Minibinder variants against a Nostoc tetratricopeptide repeat protein

Target, a tetratricopeptide repeat protein from Nostoc, or possibly one domain of it: MKIGAIIQIWYGASAIYDTALKFAPNDLKTLKRKGFALEKLSELQLSQQQYTEAIKALKQAIAYDSAFSRYHSDAIDISYHGMIIERLAELYLTNKQYTEAFATYQQALATYETAIQLAPVDFCNHGIKAGH

Starting design, a minibinder of 88 residues: MSELERLLEALENGDADDEEVLKEIFEFLKEYGNDEAVESFKKAYEEKDAGEAIKIIQDLAKNMDTSDFIEMFIVMLDFIIARLILEE

Here is the predicted structure of the unmutated complex.
Amino acid sequence: MKIGAIIQIWYGASAIYDTALKFAPNDLKTLKRKGFALEKLSELQLSQQQYTEAIKALKQAIAYDSAFSRYHSDAIDISYHGMIIERLAELYLTNKQYTEAFATYQQALATYETAIQLAPVDFCNHGIKAGH
Amino acid sequence: MSELERLLEALENGDADDEEVLKEIFEFLKEYGNDEAVESFKKAYEEKDAGEAIKIIQDLAKNMDTSDFIEMFIVMLDFIIARLILEE
Repeated sequence: MKIGAIIQIWYGASAIYDTALKFAPNDLKTLKRKGFALEKLSELQLSQQQYTEAIKALKQAIAYDSAFSRYHSDAIDISYHGMIIERLAELYLTNKQYTEAFATYQQALATYETAIQLAPVDFCNHGIKAGH
Repeated sequence: MSELERLLEALENGDADDEEVLKEIFEFLKEYGNDEAVESFKKAYEEKDAGEAIKIIQDLAKNMDTSDFIEMFIVMLDFIIARLILEE
């Protein structure tokens, strides 16, 4: 399957999810689907060396993941959020946008620290020291 | 929970019955598209041509209000993604 055709599929999916969100702005499953589509779009655009487009898509994916997390926010969800911010930092670094990469890495770190602070008591490991 | 919401959850969980999902897709394409759309989608599915499958959906969406059928469009997209893109 040609990468250009797959990119068009994710654009098509993204547009339909936008229509769904106009209808139901806080639908958690649609927010997640939109974020996932944008993440896949970014990966494909990066593989095509479309750095500006890949950065834009991943920034949008982060925004939709933030919106999802406002309504369903456990440590796992926040850790995932940190992971996609870290991917954006890596993308900035690859595109030689070093100031943006550094700031974005700091944001990812702060997000991971939040996830650690919100982690429930490990049901397999009560009382073990956390890395904080 | 609507029937389409059940299918979406089944697709997400990997529990979907492809024949059941395809039946819903073909019925929708027959009702709101035409016999050519049904045959083209069937061929795209058989050949694993996700690009052609999406083109059929996009062409259909040009001439109708997708907000009235949004769950069905999401079912079709989830199916194409799961079966024609991610499974190769």

The site lies toward the target's N-terminus and is mostly helical. One stretch is largely nonpolar, with Ile6, Ile9, Trp10, Gly12, Ala13, Ile16, Tyr17, Ala20 and Phe23. Another is polar and basic, with Lys29, Thr30, Lys32 and Arg33, while Met1, Ala24 and Asp27 lie in loops. All structures and binding outcomes here are computer predictions, and none has been measured.

Each variant makes one change to the binder and is compared with the running best. At first that is the starting design, which the model cannot place on the target with confidence.

The variant p.Asp78Gln, in the binder's fifth helix, is a poorer predicted binder. It trades a negative charge for a longer, neutral amide. Neither version has a dependable placement on the target, so no particular contact can be blamed, and Asp78 stays.

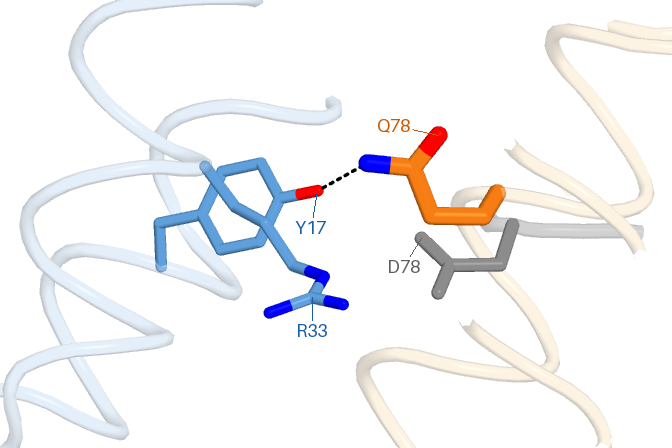
The change p.Asp78Gln near target Tyr17 and Arg33, with the old side chain in gray, the new one in orange and target residues in blue. In every panel, a dashed line is a polar contact in that particular model; the discussion ignores those that don't recur across predictions.

With p.Glu12Lys, predicted binding is reduced. This reverses a charge in the binder's first helix. Added positive charge might be unwelcome near a basic site, but that is conjecture, since the binding arrangement is uncertain both before and after.

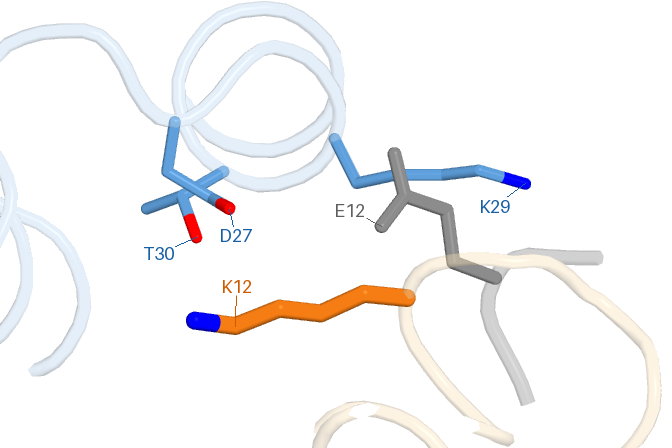
The change p.Glu12Lys, shown with target Asp27, Lys29 and Thr30.

The change p.Ala50Arg is predicted to weaken binding. It puts a long, charged side chain in place of a methyl group in the fourth helix. The complex remains too uncertain to explain the result, and the starting design is still the running best.

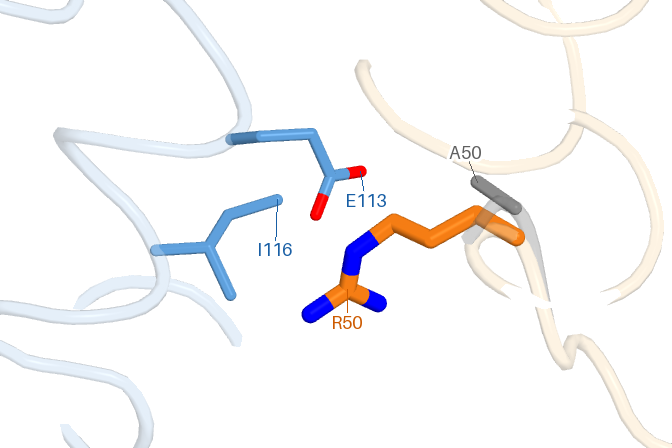
The change p.Ala50Arg, shown with target Glu113 and Ile116.

In the fifth helix, p.Ile81Leu is predicted to boost binding greatly. The binder now settles into a well-defined position, with Leu81 resting against the target's Trp10 and Ala13. Leucine and isoleucine are equal in size and similarly hydrophobic, so shape is the likely difference. Leucine branches one carbon farther from the backbone, which suits a helix and may let its tip fit the space that little Ala13 leaves beside the tryptophan ring. This variant becomes the running best.

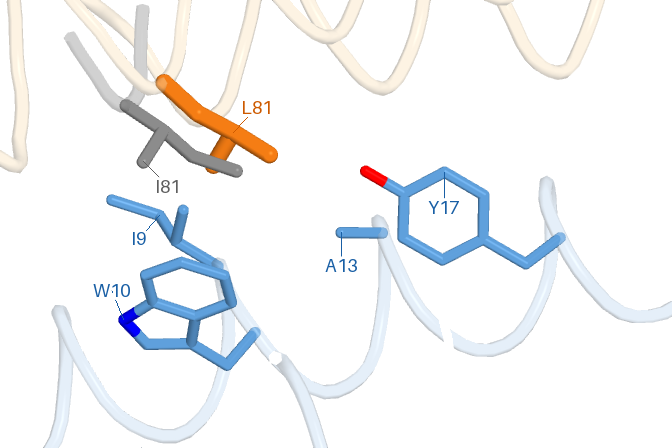
The change p.Ile81Leu, shown with target Ile9, Trp10, Ala13 and Tyr17.

The variant p.Asp78Asn is a much poorer predicted binder. In the running best, Asp78 lies against the target's Arg33 and forms a salt bridge with it. Asparagine keeps nearly the same shape without the charge, and the model can no longer place the binder reliably. So close a substitution points to the charge as what matters, in keeping with the earlier result for glutamine.

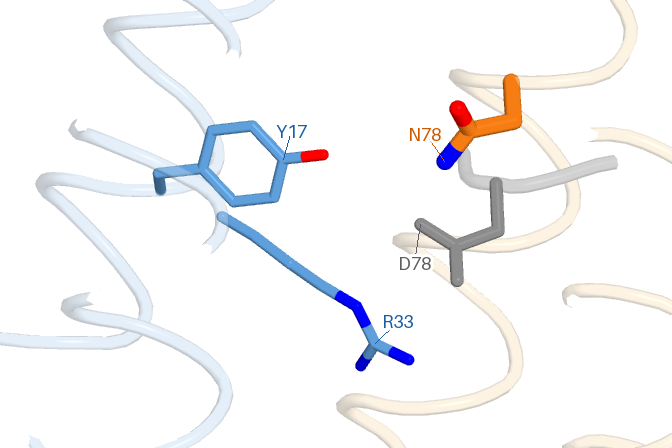
The change p.Asp78Asn, shown with target Tyr17 and Arg33.

For p.Ile70Met, near the start of the fifth helix, predicted binding is reduced. Ile70 touches the target's Ala20, and methionine keeps that contact while also reaching Thr19. The wider reach brings no benefit, perhaps because a flexible chain gives up more freedom on binding than compact isoleucine does. Ile70 is retained.

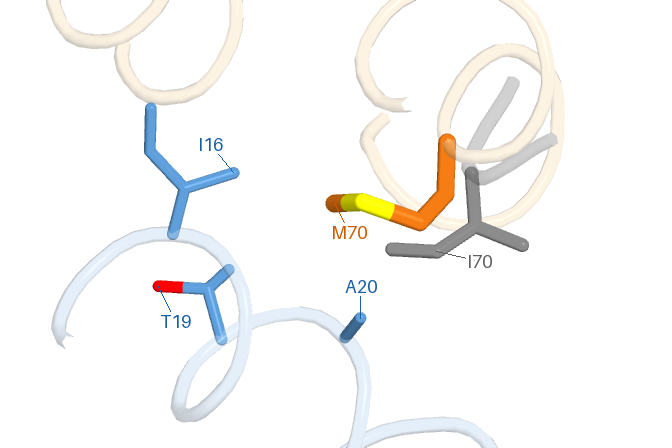
The change p.Ile70Met, shown with target Ile16, Thr19 and Ala20.

The change p.Leu86Phe, in the binder's C-terminal loop, is predicted to be very harmful. Leu86 nestles against the target's Trp10 and Phe36. Another aromatic ring might seem a natural partner for these two, yet with phenylalanine the binder has no clear placement. The broad, rigid ring may not fit where leucine does.

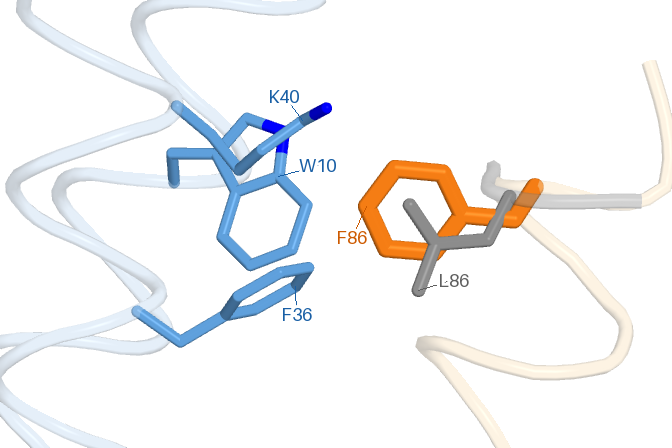
The change p.Leu86Phe, shown with target Trp10, Phe36 and Lys40.

The change p.Leu77Pro is predicted to diminish binding. Leu77, in the middle of the fifth helix, covers the target's Ala13, Ile16 and Tyr17, and proline keeps only the latter two. Elsewhere, binder Ile54 shifts from target Ile9 to Ile16, and binder Asp78 gains a hydrogen bond to target Tyr17. Proline fills less space and lacks the backbone NH that a helix uses for hydrogen bonding, which probably costs more than the new bond returns. Leucine stays.

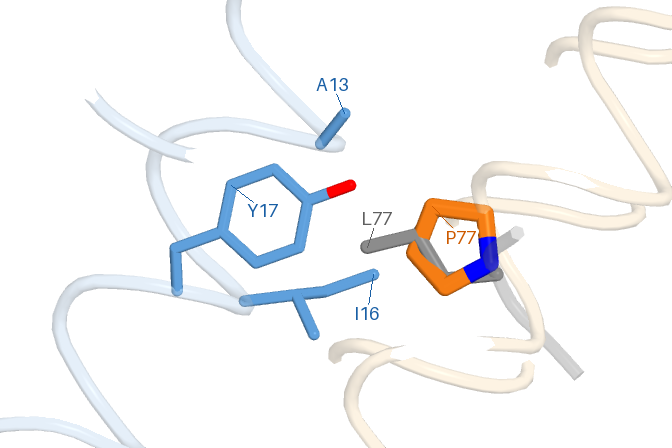
The change p.Leu77Pro, shown with target Ala13, Ile16 and Tyr17.

The variant p.Val75Lys is a poorer predicted binder. Although position 75 is in the fifth helix, neither side chain makes lasting contact with the target, so the interface offers no direct explanation. Lysine could disturb the binder's own packing or shift its charge unfavorably.

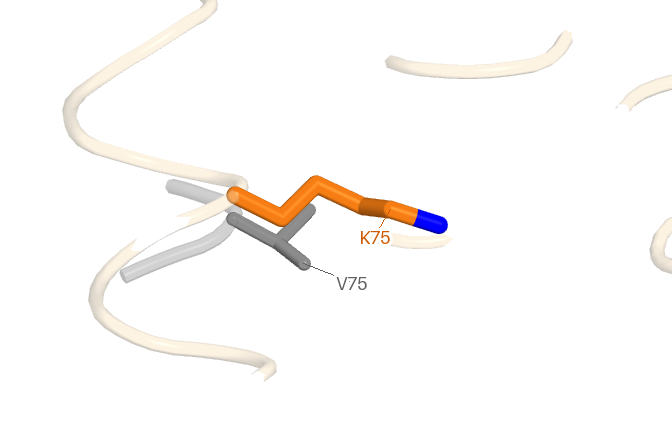
The change p.Val75Lys, with no target residue near enough to draw.

With p.Asp78Tyr, predicted binding is sharply reduced. Tyrosine can in principle stack against an arginine, but it cannot reproduce the salt bridge from Asp78 to the target's Arg33, and the modelled complex becomes unreliable. Both a small and a bulky neutral residue have this effect, which suggests that the missing charge is the common cause.

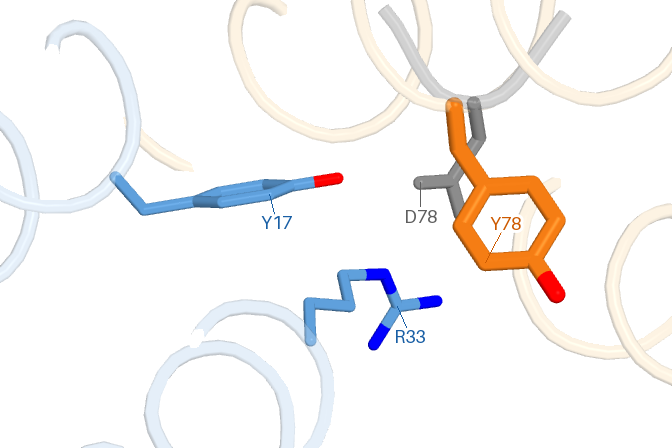
The change p.Asp78Tyr, shown with target Tyr17 and Arg33.

The change p.Leu81Val is predicted to weaken binding greatly. The fit of Leu81 against the target's Trp10 and Ala13 gives way to an uncertain placement of the whole binder. Valine is shorter than leucine and, like the original isoleucine, branches right next to the backbone. Being hydrophobic is apparently not enough at this position.

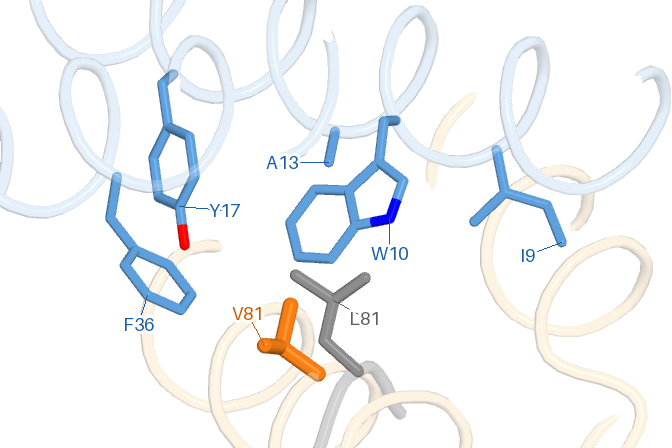
The change p.Leu81Val, shown with target Ile9, Trp10, Ala13, Tyr17 and Phe36.

At the same position, p.Leu81Lys gives a far poorer predicted binder, again without a well-defined complex. Lysine has the length to reach the target's Trp10 and Ala13, but it lacks leucine's forked, nonpolar tip. It would also bring a charge into a hydrophobic patch, where shedding water is costly. Leu81 is kept.

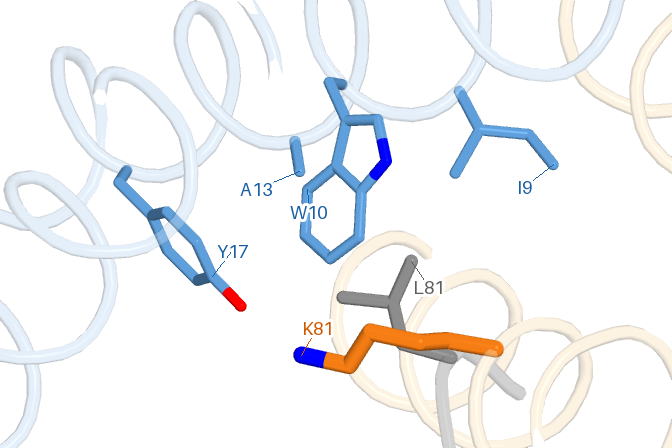
The change p.Leu81Lys, shown with target Ile9, Trp10, Ala13 and Tyr17.

The change p.Ser67Ala is predicted to be harmless, with no clear benefit either. Both small residues sit against the target's Phe23 from the beginning of the binder's fifth helix, so the serine hydroxyl seems to contribute little. The running best keeps Ser67.

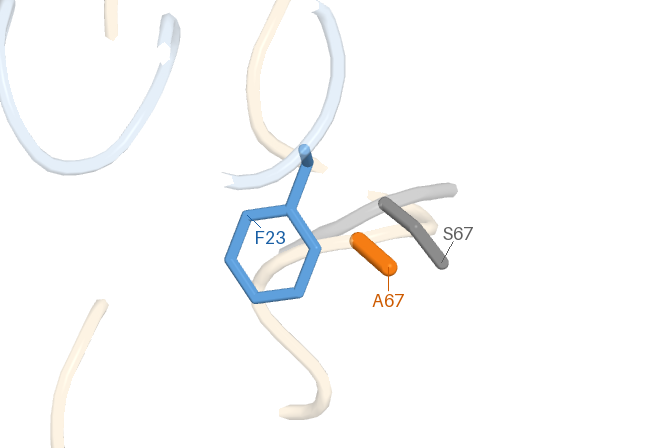
The change p.Ser67Ala, shown with target Phe23.

With p.Leu86Pro, predicted binding is improved. This loop position gives up the target's Trp10 and Phe36 and meets Met1 instead. Binder Ile85 loses its own contact with Met1, while binder Ile74 gains one with target Lys29. Proline is easier to accommodate in a terminal loop than in mid-helix, and removing a large hydrophobic side chain here may let the rest of the interface seat better. The contacts alone do not establish the cause. Pro86 joins Leu81 in the running best.

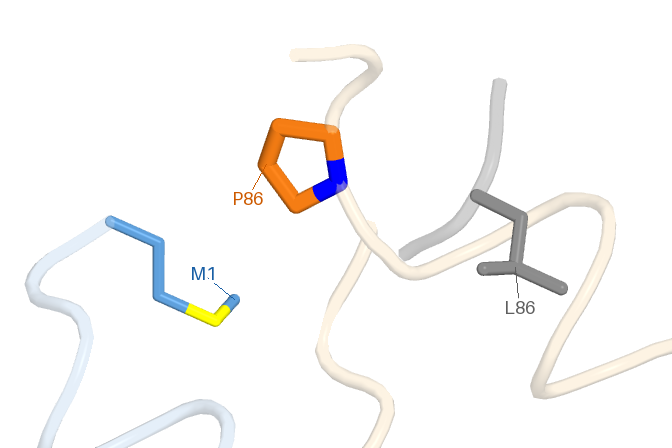
The change p.Leu86Pro, shown with target Met1.

The change p.Leu81Ala is predicted to diminish binding severely. Even with Pro86 present, the model loses confidence in where the binder sits. Alanine favors helices, but its methyl group probably cannot fill the space leucine occupies against the target's Trp10 and Ala13. Helix preference alone therefore seems unable to account for leucine's advantage.

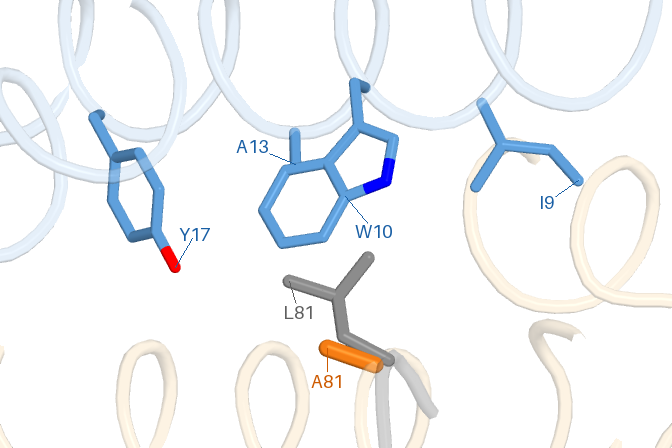
The change p.Leu81Ala, shown with target Ile9, Trp10, Ala13 and Tyr17.

For p.Pro86Arg, predicted binding is essentially unchanged. Arginine only grazes the target's Met1 and Ile6, whereas proline sits firmly against Met1. Since such different residues perform alike, neither that contact nor proline's rigidity looks essential. What they share is that neither presses a hydrophobic side chain against Trp10 and Phe36 as leucine does. Pro86 remains.

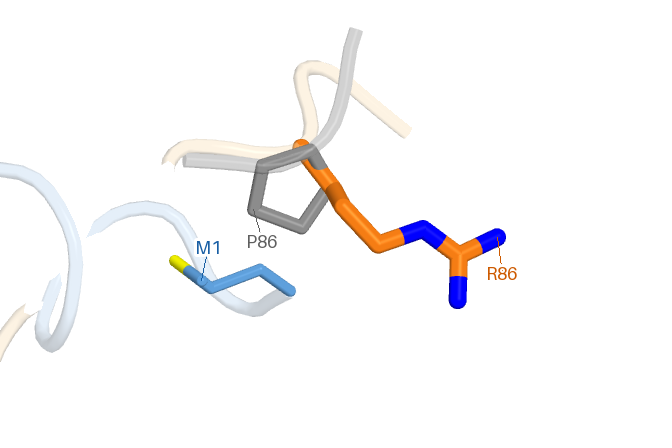
The change p.Pro86Arg, shown with target Met1.

In the first helix, p.Glu9Asp leaves predicted binding about the same. The side chain shortens by one carbon and keeps its negative charge. Neither version engages the target consistently, which fits the lack of effect, and Glu9 is retained.

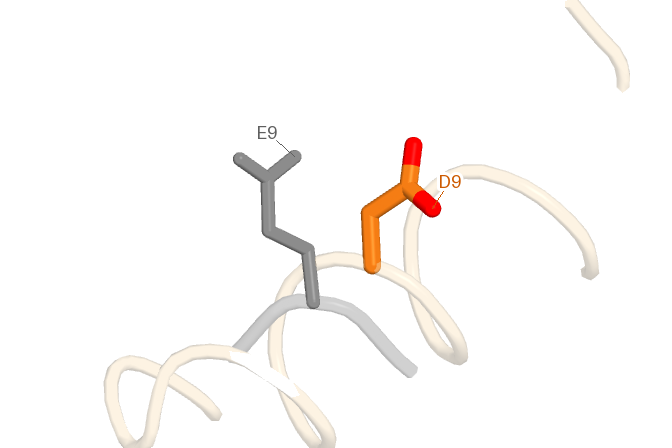
The change p.Glu9Asp, with no target residue near enough to draw.

The change p.Ile74Leu is predicted to strengthen binding. Ile74, in the fifth helix, touches the target's Lys29, Thr30 and Arg33. Leucine keeps Lys29 and Arg33 but exchanges Thr30 for Tyr17. An aromatic ring is plausibly a better partner for a nonpolar side chain than a polar threonine, and the carbon chains of lysine and arginine can line the rest of the pocket. Leu74 is carried forward.

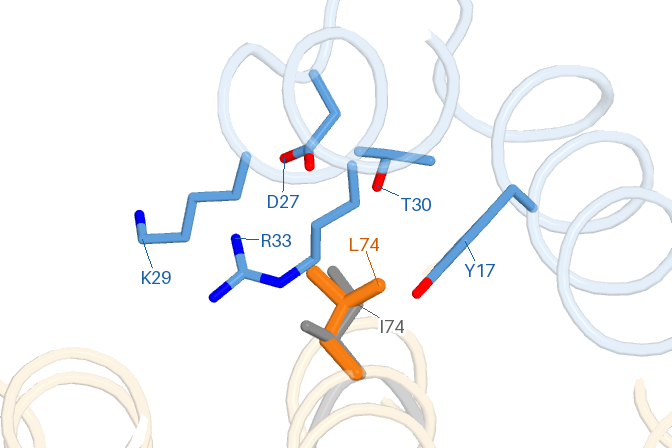
The change p.Ile74Leu, shown with target Tyr17, Asp27, Lys29, Thr30 and Arg33.

The best design overall combines p.Ile81Leu, p.Leu86Pro and p.Ile74Leu. It is a far better predicted binder than the starting design, and its interface is modelled with confidence.

Final design: MSELERLLEALENGDADDEEVLKEIFEFLKEYGNDEAVESFKKAYEEKDAGEAIKIIQDLAKNMDTSDFIEMFLVMLDFILARLIPEE

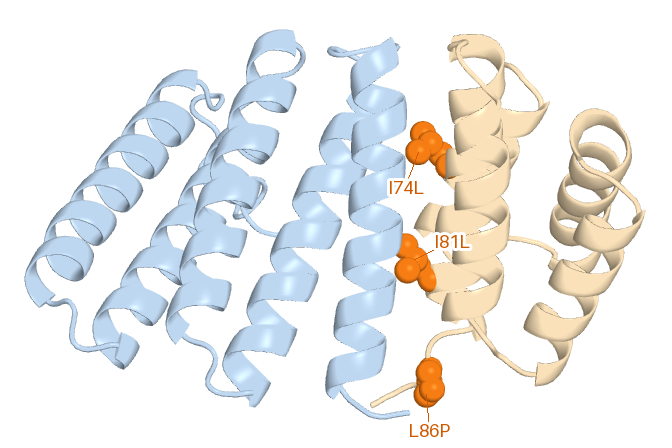
The whole final complex, with the target in pale blue, the binder in pale orange and side chains that differ from the start as orange spheres.

Against this target, the predictions favor a helix that presents a row of leucines. Binder Leu74 meets target Tyr17, Lys29 and Arg33, Leu77 covers Ala13, Ile16 and Tyr17, and Leu81 fits against Trp10 and Ala13. Position 81 appears especially demanding, as isoleucine, valine, alanine and lysine all fall far short there. Binder Ile70 extends the row to target Ala20, and Ile85 extends it to Ile6, Ile9 and Trp10. From the fourth helix, Ala50, Ile54, Ile57 and Gln58 together cover target Ile9, Gly12 and Ile16, though their individual importance is not established.

Beside this nonpolar surface, the predictions favor acidic side chains facing the target's basic ones. The strongest case is binder Asp78, paired with Arg33. Binder Glu5 and Glu71 also form modelled salt bridges with Lys29, which Leu8 touches as well, but none of those three is tested by a change.

The predictions argue against neutralizing position 78, putting proline at 77, methionine at 70 or lysine at 75, and using a side chain that branches next to the backbone at 74 or 81. At position 86 they prefer proline or arginine to a large hydrophobic residue, with phenylalanine the least favored of those tried.